Mutating a minibinder against a restriction-modification specificity protein

The target is a bacterial type I restriction modification DNA specificity domain-containing protein.

Target sequence: METKMQANEIELGAVITDIAAGPFGSNLKVSSFVDSGFPIIDGANLKGYKVTDNITKFVTEEKARSLHRSIAHRGDVVVTISGTVGQIAYIPEDSQYSEYLCSQRQFRATFDTSRVYVPYLVFYFHTYEGQHKILSFANQTGVPALAQPLKNFRQIRLRLPEFMEQRKIASVIEKINDKIEKNEAINHNLAA

Starting binder sequence: MRPTPEELKERVFALAPPPDYGPEAHPEYADLVSPEEWRMSPEERLELAERLVDEFLAEEEAR

The predicted pose of the binder on its target:
């Protein structure tokens, strides 16, 4: 009945170096939004493995700096707390912006990149097993939401292979993803 | 039957890294990893996953 730690199993918190929720709701209101400036990540940007740059919401630099704990950087992972629970994506190295402000419906996590290849971890969390682990602490009353999201995310247990094995597995997945992205880009160009 | 990209990714993760607790603990893997594949070494399973993806991509290029 109890979950027992298997060989090579870790708690996710052992490889998280920093984690923070998006701002409290009263600190990031619609009245703070501007037409261009510091980009905000919300659920519309988390539909796949990578944070996408279809950004429609911005704040001023000054506003973003006042909410600095909620700023995510390239290589960070962003997870949805409420709404479309199960969303998890990383900010890629080639992202349009170097920094993004999380919305109140997200949290961000920074990982120890000497032990974690971040794309591997995100690909894992998109599998059925990975989704099951995230959704195991979701409440389904009203708007779906993760219960105690930072605490429970840190407590997720998973088998984490050695770093080079993570890279090998991720490279196999990336071959598939790269083909899909190229097909989507070709389709957009033909439609344009 | 040709897998979707999502099904192929699931199969890759089911093959490598192998789960510590085998197919009985994960009935969802029963359709993804055969008993013969469970008996393969971790290295053999990763090699199989690579071959399956390479075959999938080769078929995509032929279209």
């Amino acid at each position: 009945m109890e979950t027992k730690m298997q060989a090579n199993e870790i708690e996710l918190g052992a490889v998280i170096t920093d984690i923070a929720a998006g701002p409290f709701g009263s600190n990031l209101k619609v009245s703070s939004f501007v037409d261009s400036g510091f980009p905000i990540i919300d659920g519309a940007n988390l539909k796949g493995y990578k944070v996408t740059d279809n950004i429609t919401k911005f704040v001023t630099e000054e506003k973003a700096r006042s909410l600095h704990r909620s700023i995510a950087h390239r290589g960070d992972v962003v997870v949805t707390i409420s709404g479309t629970v199960g969303q998890i994506a990383y900010i890629p190295e080639d992202s349009q912006y170097s920094e993004y402000l999380c919305s109140q419906r997200q949290f961000r996590a920074t990982f120890d990149t000497s032990r974690v290849y971040v794309p591997y971890l995100v690909f894992y969390f998109h599998t059925y097993e990975g989704q099951h682990k995230i959704l195991s602490f979701a409440n389904q009353t009203g708007v779906p939401a993760l219960a105690q999201p930072l605490k429970n995310f840190r407590q997720i247990r998973l088998r984490l292979p050695e770093f080079m094995e993570q890279r090998k597995i991720a490279s196999v997945i990336e071959k598939i993803n790269d083909k899909i992205e190229k097909n989507e880009a070709i389709n957009h160009n033909l439609a344009a | 039957m040709r897998p979707t990209p999502e099904e192929l990714k699931e199969r890759v993760f089911a093959l490598a890294p192998p789960p510590d607790y085998g197919p009985e603990a994960h009935p969802e893997y029963a359709d993804l990893v055969s008993p013969e594949e469970w008996r393969m070494s971790p290295e053999e399973r990763l090699e199989l996953a690579e071959r399956l993806v390479d075959e999938f991509l080769a078929e995509e290029e032929a279209r």

All structures and binding outcomes here are computer predictions, not measurements.

The first round pairs F13Y with L57N. In the starting template, Phe13 in helix 1 nestles among the target's Tyr120, Phe123, Tyr124, Thr127, Ile169 and Ile173, while Leu57 in helix 4 rests on target Lys175 and Lys179. Once this variant is adopted, the binder is predicted to bind more loosely, so the template stays. Tyr13 keeps its neighbours and hydrogen-bonds to the Tyr120 backbone; Asn57 trades packing for a bond to the Lys175 backbone. The new bonds may not repay the cost of stripping water from polar groups.

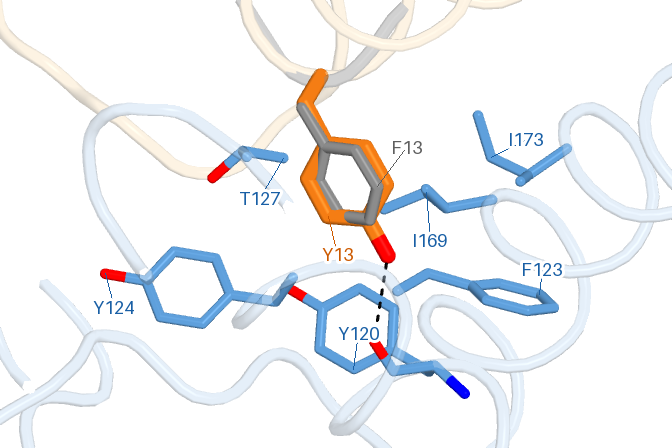
F13Y beside target Tyr120, Phe123 and Tyr124, with the old side chain gray, the new one orange and target residues blue. Throughout, dashed lines are the polar contacts of just the one model drawn; the text goes by what most predictions agree on, which may be fewer bonds.

Round two combines V12R, where valine touches target Val172 and Ile173, with L57K. The variant is predicted to be strongly affinity-lowering and is dropped. No reliable bound arrangement emerges. Plausibly, arginine suits the hydrophobic patch poorly, or lysine is repelled by the target's lysines.

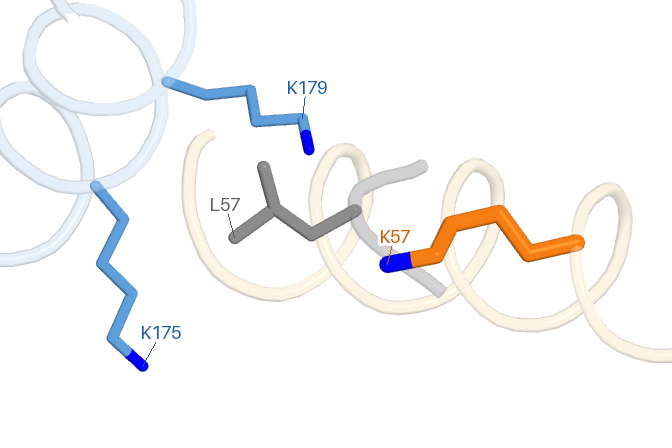
L57K, overlaid on the template's pose, with target Lys175 and Lys179.

Next come L8V and P18D. Leu8 leans on target Ile176, and the backbone of loop residue Pro18 hydrogen-bonds to target Arg159. If both are applied, predicted binding goes down, and neither is kept. Val8 still reaches Ile176, and Asp18 gains a salt bridge to Arg159 and a hydrogen bond to target Asn8, but binder Pro17 leaves target Pro161. A smaller side chain or a floppier loop may outweigh these gains.

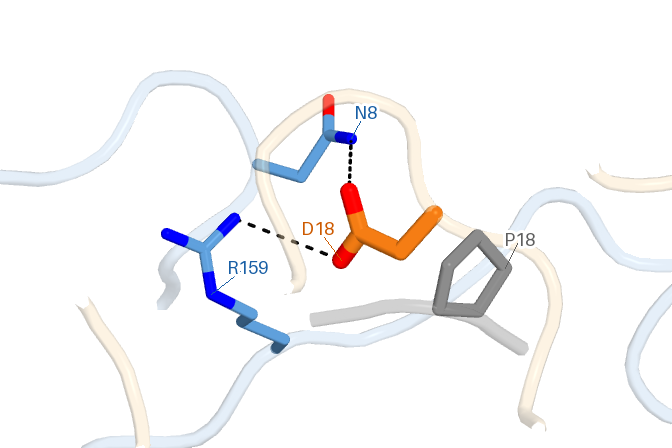
P18D with target Asn8 and Arg159.

Round four makes the loop mutations D20E and H26F. Asp20 touches target Gln6 and pairs with Arg159, while His26 lies against target Glu129. With these adopted, the binder is expected to bind about as before, and the template stands. Neither replacement holds a lasting contact, suggesting that the original ones contribute little.

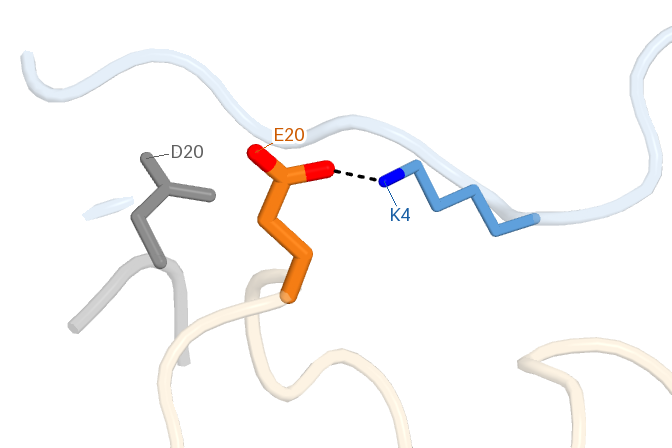
D20E with target Lys4.

K9Q alters a helix 1 lysine that hydrogen-bonds to target Tyr49 and Asn177 and lies along Ile173 and Ile176. This variant is computed to be affinity-lowering and is set aside. Gln9 retains Tyr49 and Ile173 but loses Asn177 and Ile176, probably because it is too short to span the site.

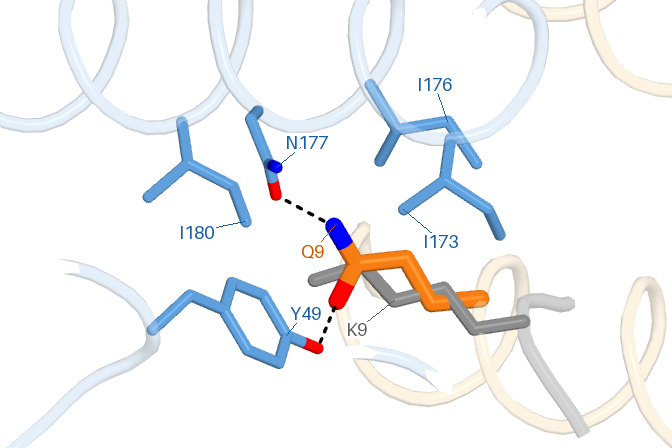
K9Q with target Tyr49, Ile176 and Asn177.

Round six joins E10S and D54E. Glu10 contacts target Thr127 and Tyr128, bonding to the latter's backbone, and Asp54 in helix 4 forms a salt bridge with target Lys175. If they are applied, binding is expected to fall, so the template remains. Both positions disengage, as do binder Pro17 and Pro18. Keeping a negative charge at 54 does not preserve the bridge, though either mutation could cause the decline.

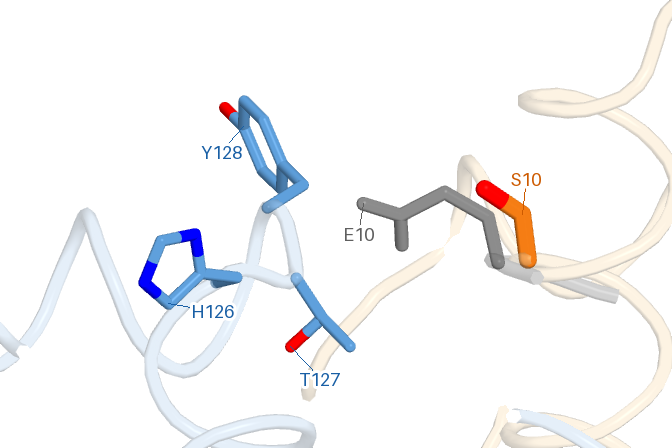
E10S with target His126, Thr127 and Tyr128.

L46W and V53M enlarge helix 4 residues: Leu46 touches target Lys168, and Val53 meets target Val172, Lys175 and Ile176. The resulting binder is predicted to hold the target more loosely and is discarded. Trp46 additionally covers Ile169 and Val172, but Met53 cedes Ile176 to binder Phe56, and the Asp54 salt bridge breaks. The extra bulk may unseat the helix.

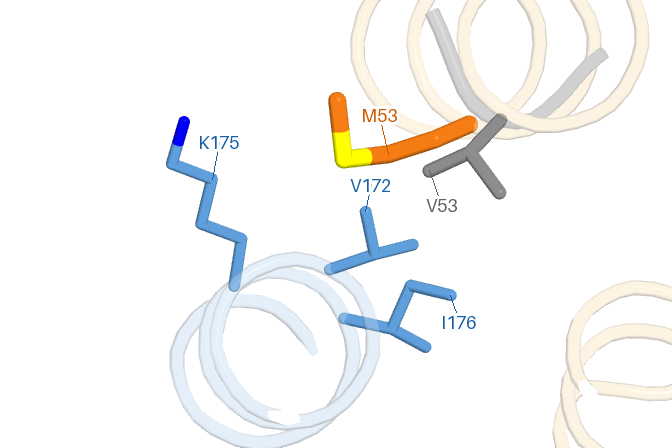
V53M with target Val172, Lys175 and Ile176.

Round eight tries E50P, at a helix 4 glutamate that only grazes target Val172. The variant is modelled as affinity-lowering and is not retained. Pro50 settles against Val172, yet binder Tyr29 loses its hydrogen bond to target Glu129, and Pro17 loses its packing. Proline cannot donate a backbone hydrogen bond and may distort the helix.

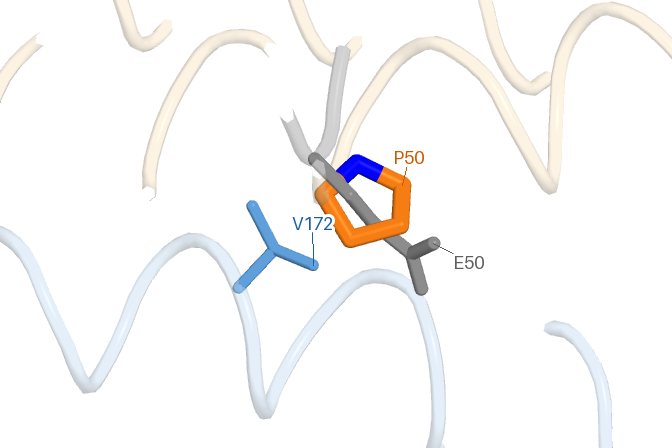
E50P with target Val172.

Round nine revisits D20E, now with P17F, replacing a loop proline that rests on target Pro161 and Ile169. If both are applied, predicted binding goes up, and this variant becomes the template. Phe17 spreads across target Asn8, Arg159, Leu160 and Pro161, whereas Glu20 gives up the salt bridge and only brushes the surface. The ring's broader packing is a plausible cause, although P17F is not tested alone.

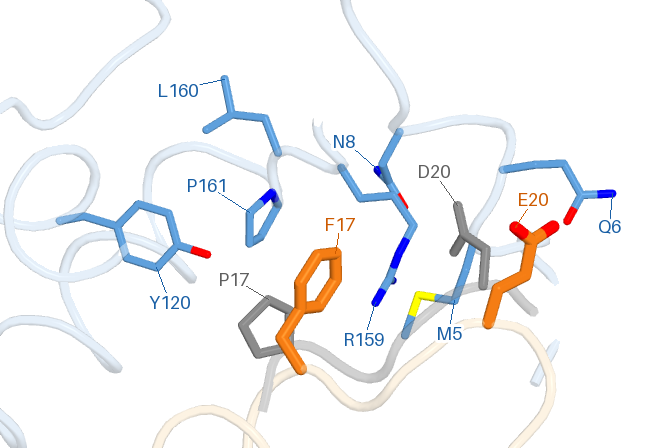
P17F and D20E with target Met5, Gln6, Asn8, Arg159, Leu160 and Pro161.

F17Y adds a hydroxyl to that ring. Once it is adopted, the binder is expected to bind much as before, so the template keeps phenylalanine. Tyr17 packs similarly and hydrogen-bonds to target Asn8 and, through backbone, to Arg159. These bonds may merely replace bonds to water.

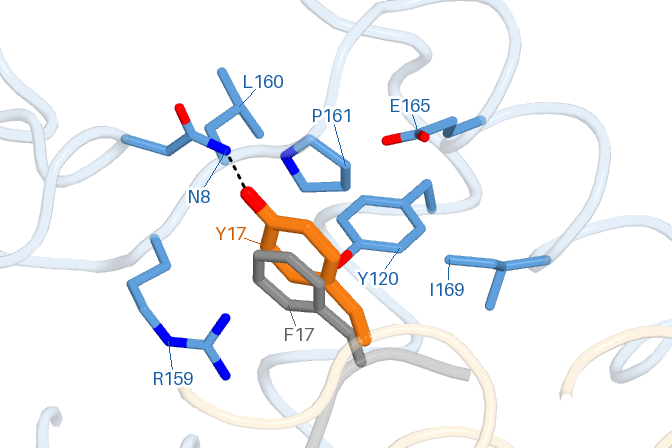
F17Y with target Asn8, Arg159, Leu160 and Pro161.

Round eleven tests L57M alone, at the leucine lying on target Lys175 and Lys179. It is predicted to be affinity-lowering and is left behind. Met57 touches only Lys179. Branched leucine may cover the lysines' hydrocarbon stems better than slender, flexible methionine.

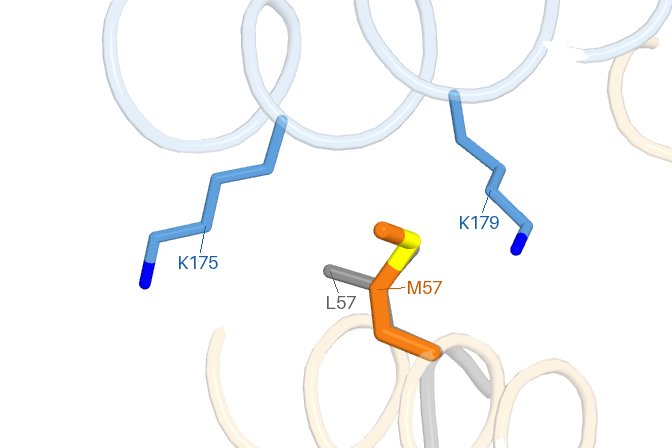
L57M with target Lys175 and Lys179.

P18K and E50V follow. In this template, Pro18 still makes its backbone bond to target Arg159, and Glu50 lies against target Val172. If the pair is applied, computed binding drops sharply, and the template is unchanged. Lys18 keeps the bond, but Val50 scarcely reaches Val172, binder Phe17 exchanges target Pro161 for Tyr124, and the Tyr29 hydrogen bond disappears. Added positive charge near Arg159 may hurt, but the contacts do not explain so large a drop.

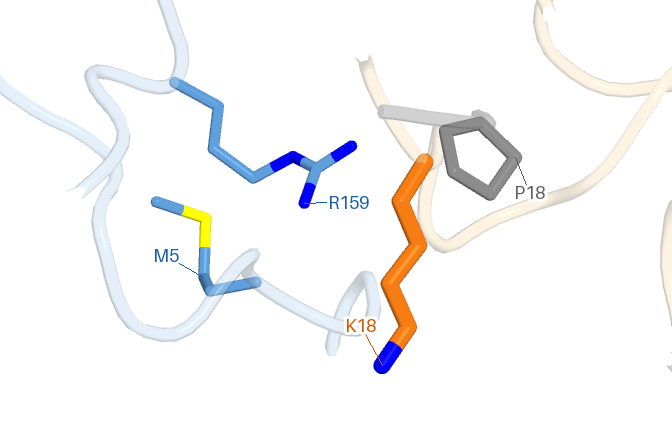
P18K with target Met5 and Arg159.

Round thirteen combines K9F with E10S, replacing the lysine that spans target Tyr49 to Asn177 and the glutamate on target Thr127 and Tyr128. The binder is predicted to bind about as tightly as the template, which stays. The pose shifts: Phe9 packs against target Tyr49, Ile173, Ile176, Asn177 and Ile180, Phe17 reaches the target's aromatic cluster, and binder Ser10 and Val12 are out of contact. New packing perhaps offsets the losses.

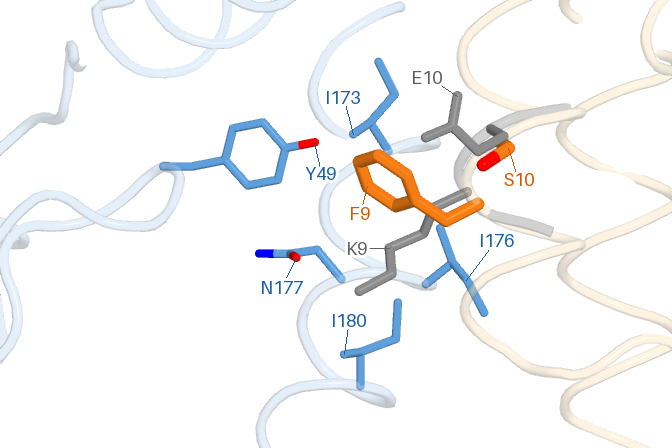
K9F, from the K9F/E10S variant, with target Tyr49, Ile176 and Ile180.

E6D shortens a helix 1 glutamate that hydrogen-bonds to target Tyr49. The variant is modelled as affinity-preserving and is not carried forward. Asp6 has no persistent partner, so that bond appears dispensable.

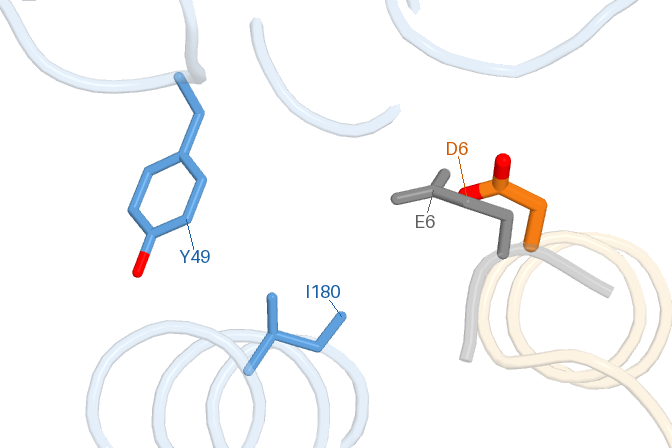
E6D with target Tyr49 and Ile180.

Round fifteen makes E10L and L57W, where the old residues touch the target's Thr127 and Tyr128, and Lys175 and Lys179, respectively. If both are applied, predicted binding stays roughly flat, and the template holds. In a shifted pose, Leu10 is unengaged, Trp57 covers target Ile176 and Lys179, and binder Lys9 loses target Ile173 and Asn177. The broad ring may compensate for what slips away.

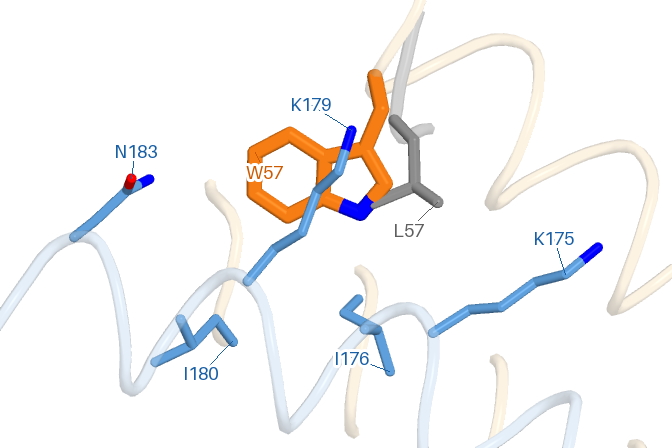
L57W with target Ile176 and Lys179.

K9R lengthens the lysine that bonds to target Tyr49 and Asn177 and rests on Ile173 and Ile176. Once it is adopted, the binder is predicted to bind more tightly, making this the new template. Arg9 keeps the Asn177 bond and packs on Tyr49, Ile176 and Ile180. The pose shifts, bringing binder Phe13 to Tyr49 and Phe17 to target Tyr120 and Phe123, while Glu10 lets go. Arginine probably succeeds by combining the broad coverage seen with phenylalanine and a hydrogen bond that phenylalanine cannot make.

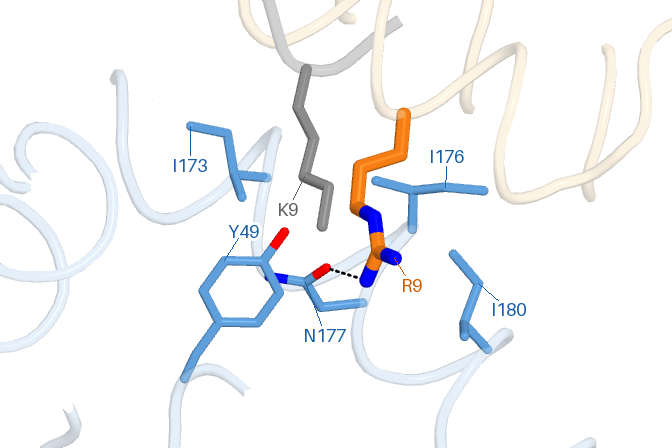
K9R with target Tyr49, Ile176, Asn177 and Ile180.

The best design carries K9R, P17F and D20E. It has a confidently modelled interface and is predicted to bind far better than the starting binder.

Final binder sequence: MRPTPEELRERVFALAFPPEYGPEAHPEYADLVSPEEWRMSPEERLELAERLVDEFLAEEEAR

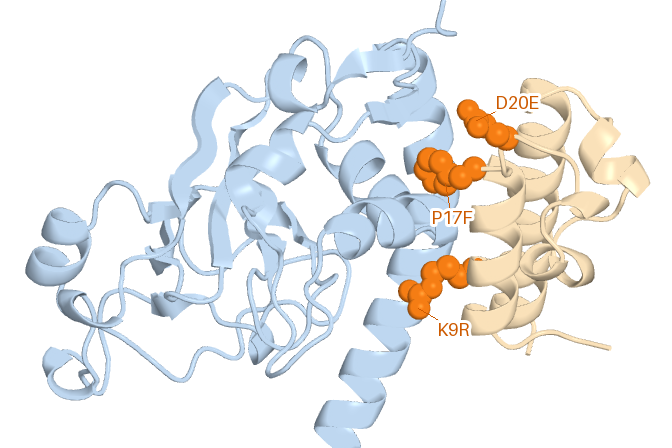
The final complex, with the target pale blue, the binder pale orange and the mutated side chains as orange spheres.

For this target, the predictions favor aromatic rings at binder positions 13 and 17. In the final pose, Phe17 occupies the patch that Phe13 first held, around target Tyr120, Phe123, Tyr124 and Ile169, while Phe13 sits between Tyr49, Phe123, Thr127 and Ile173. Position 9 is best served by a long side chain that packs on target Ile176 and Ile180 while bonding to Asn177.

Along the target helix from Lys168 to Lys179, the predictions favor retaining the binder's hydrophobic Leu8, Leu46, Val53, Phe56 and Leu57, with acidic Glu50 and Asp54 facing Lys175 and Glu60 facing Lys179. The polar contacts of binder positions 6, 10, 20 and 26 seem expendable. The predictions disfavor glutamine at 9, methionine at 57 and proline within helix 4. Less certainly, since these mutations come in pairs, they warn against crowding positions 46 and 53, burying charge at 12, and placing lysine beside the target's basic residues.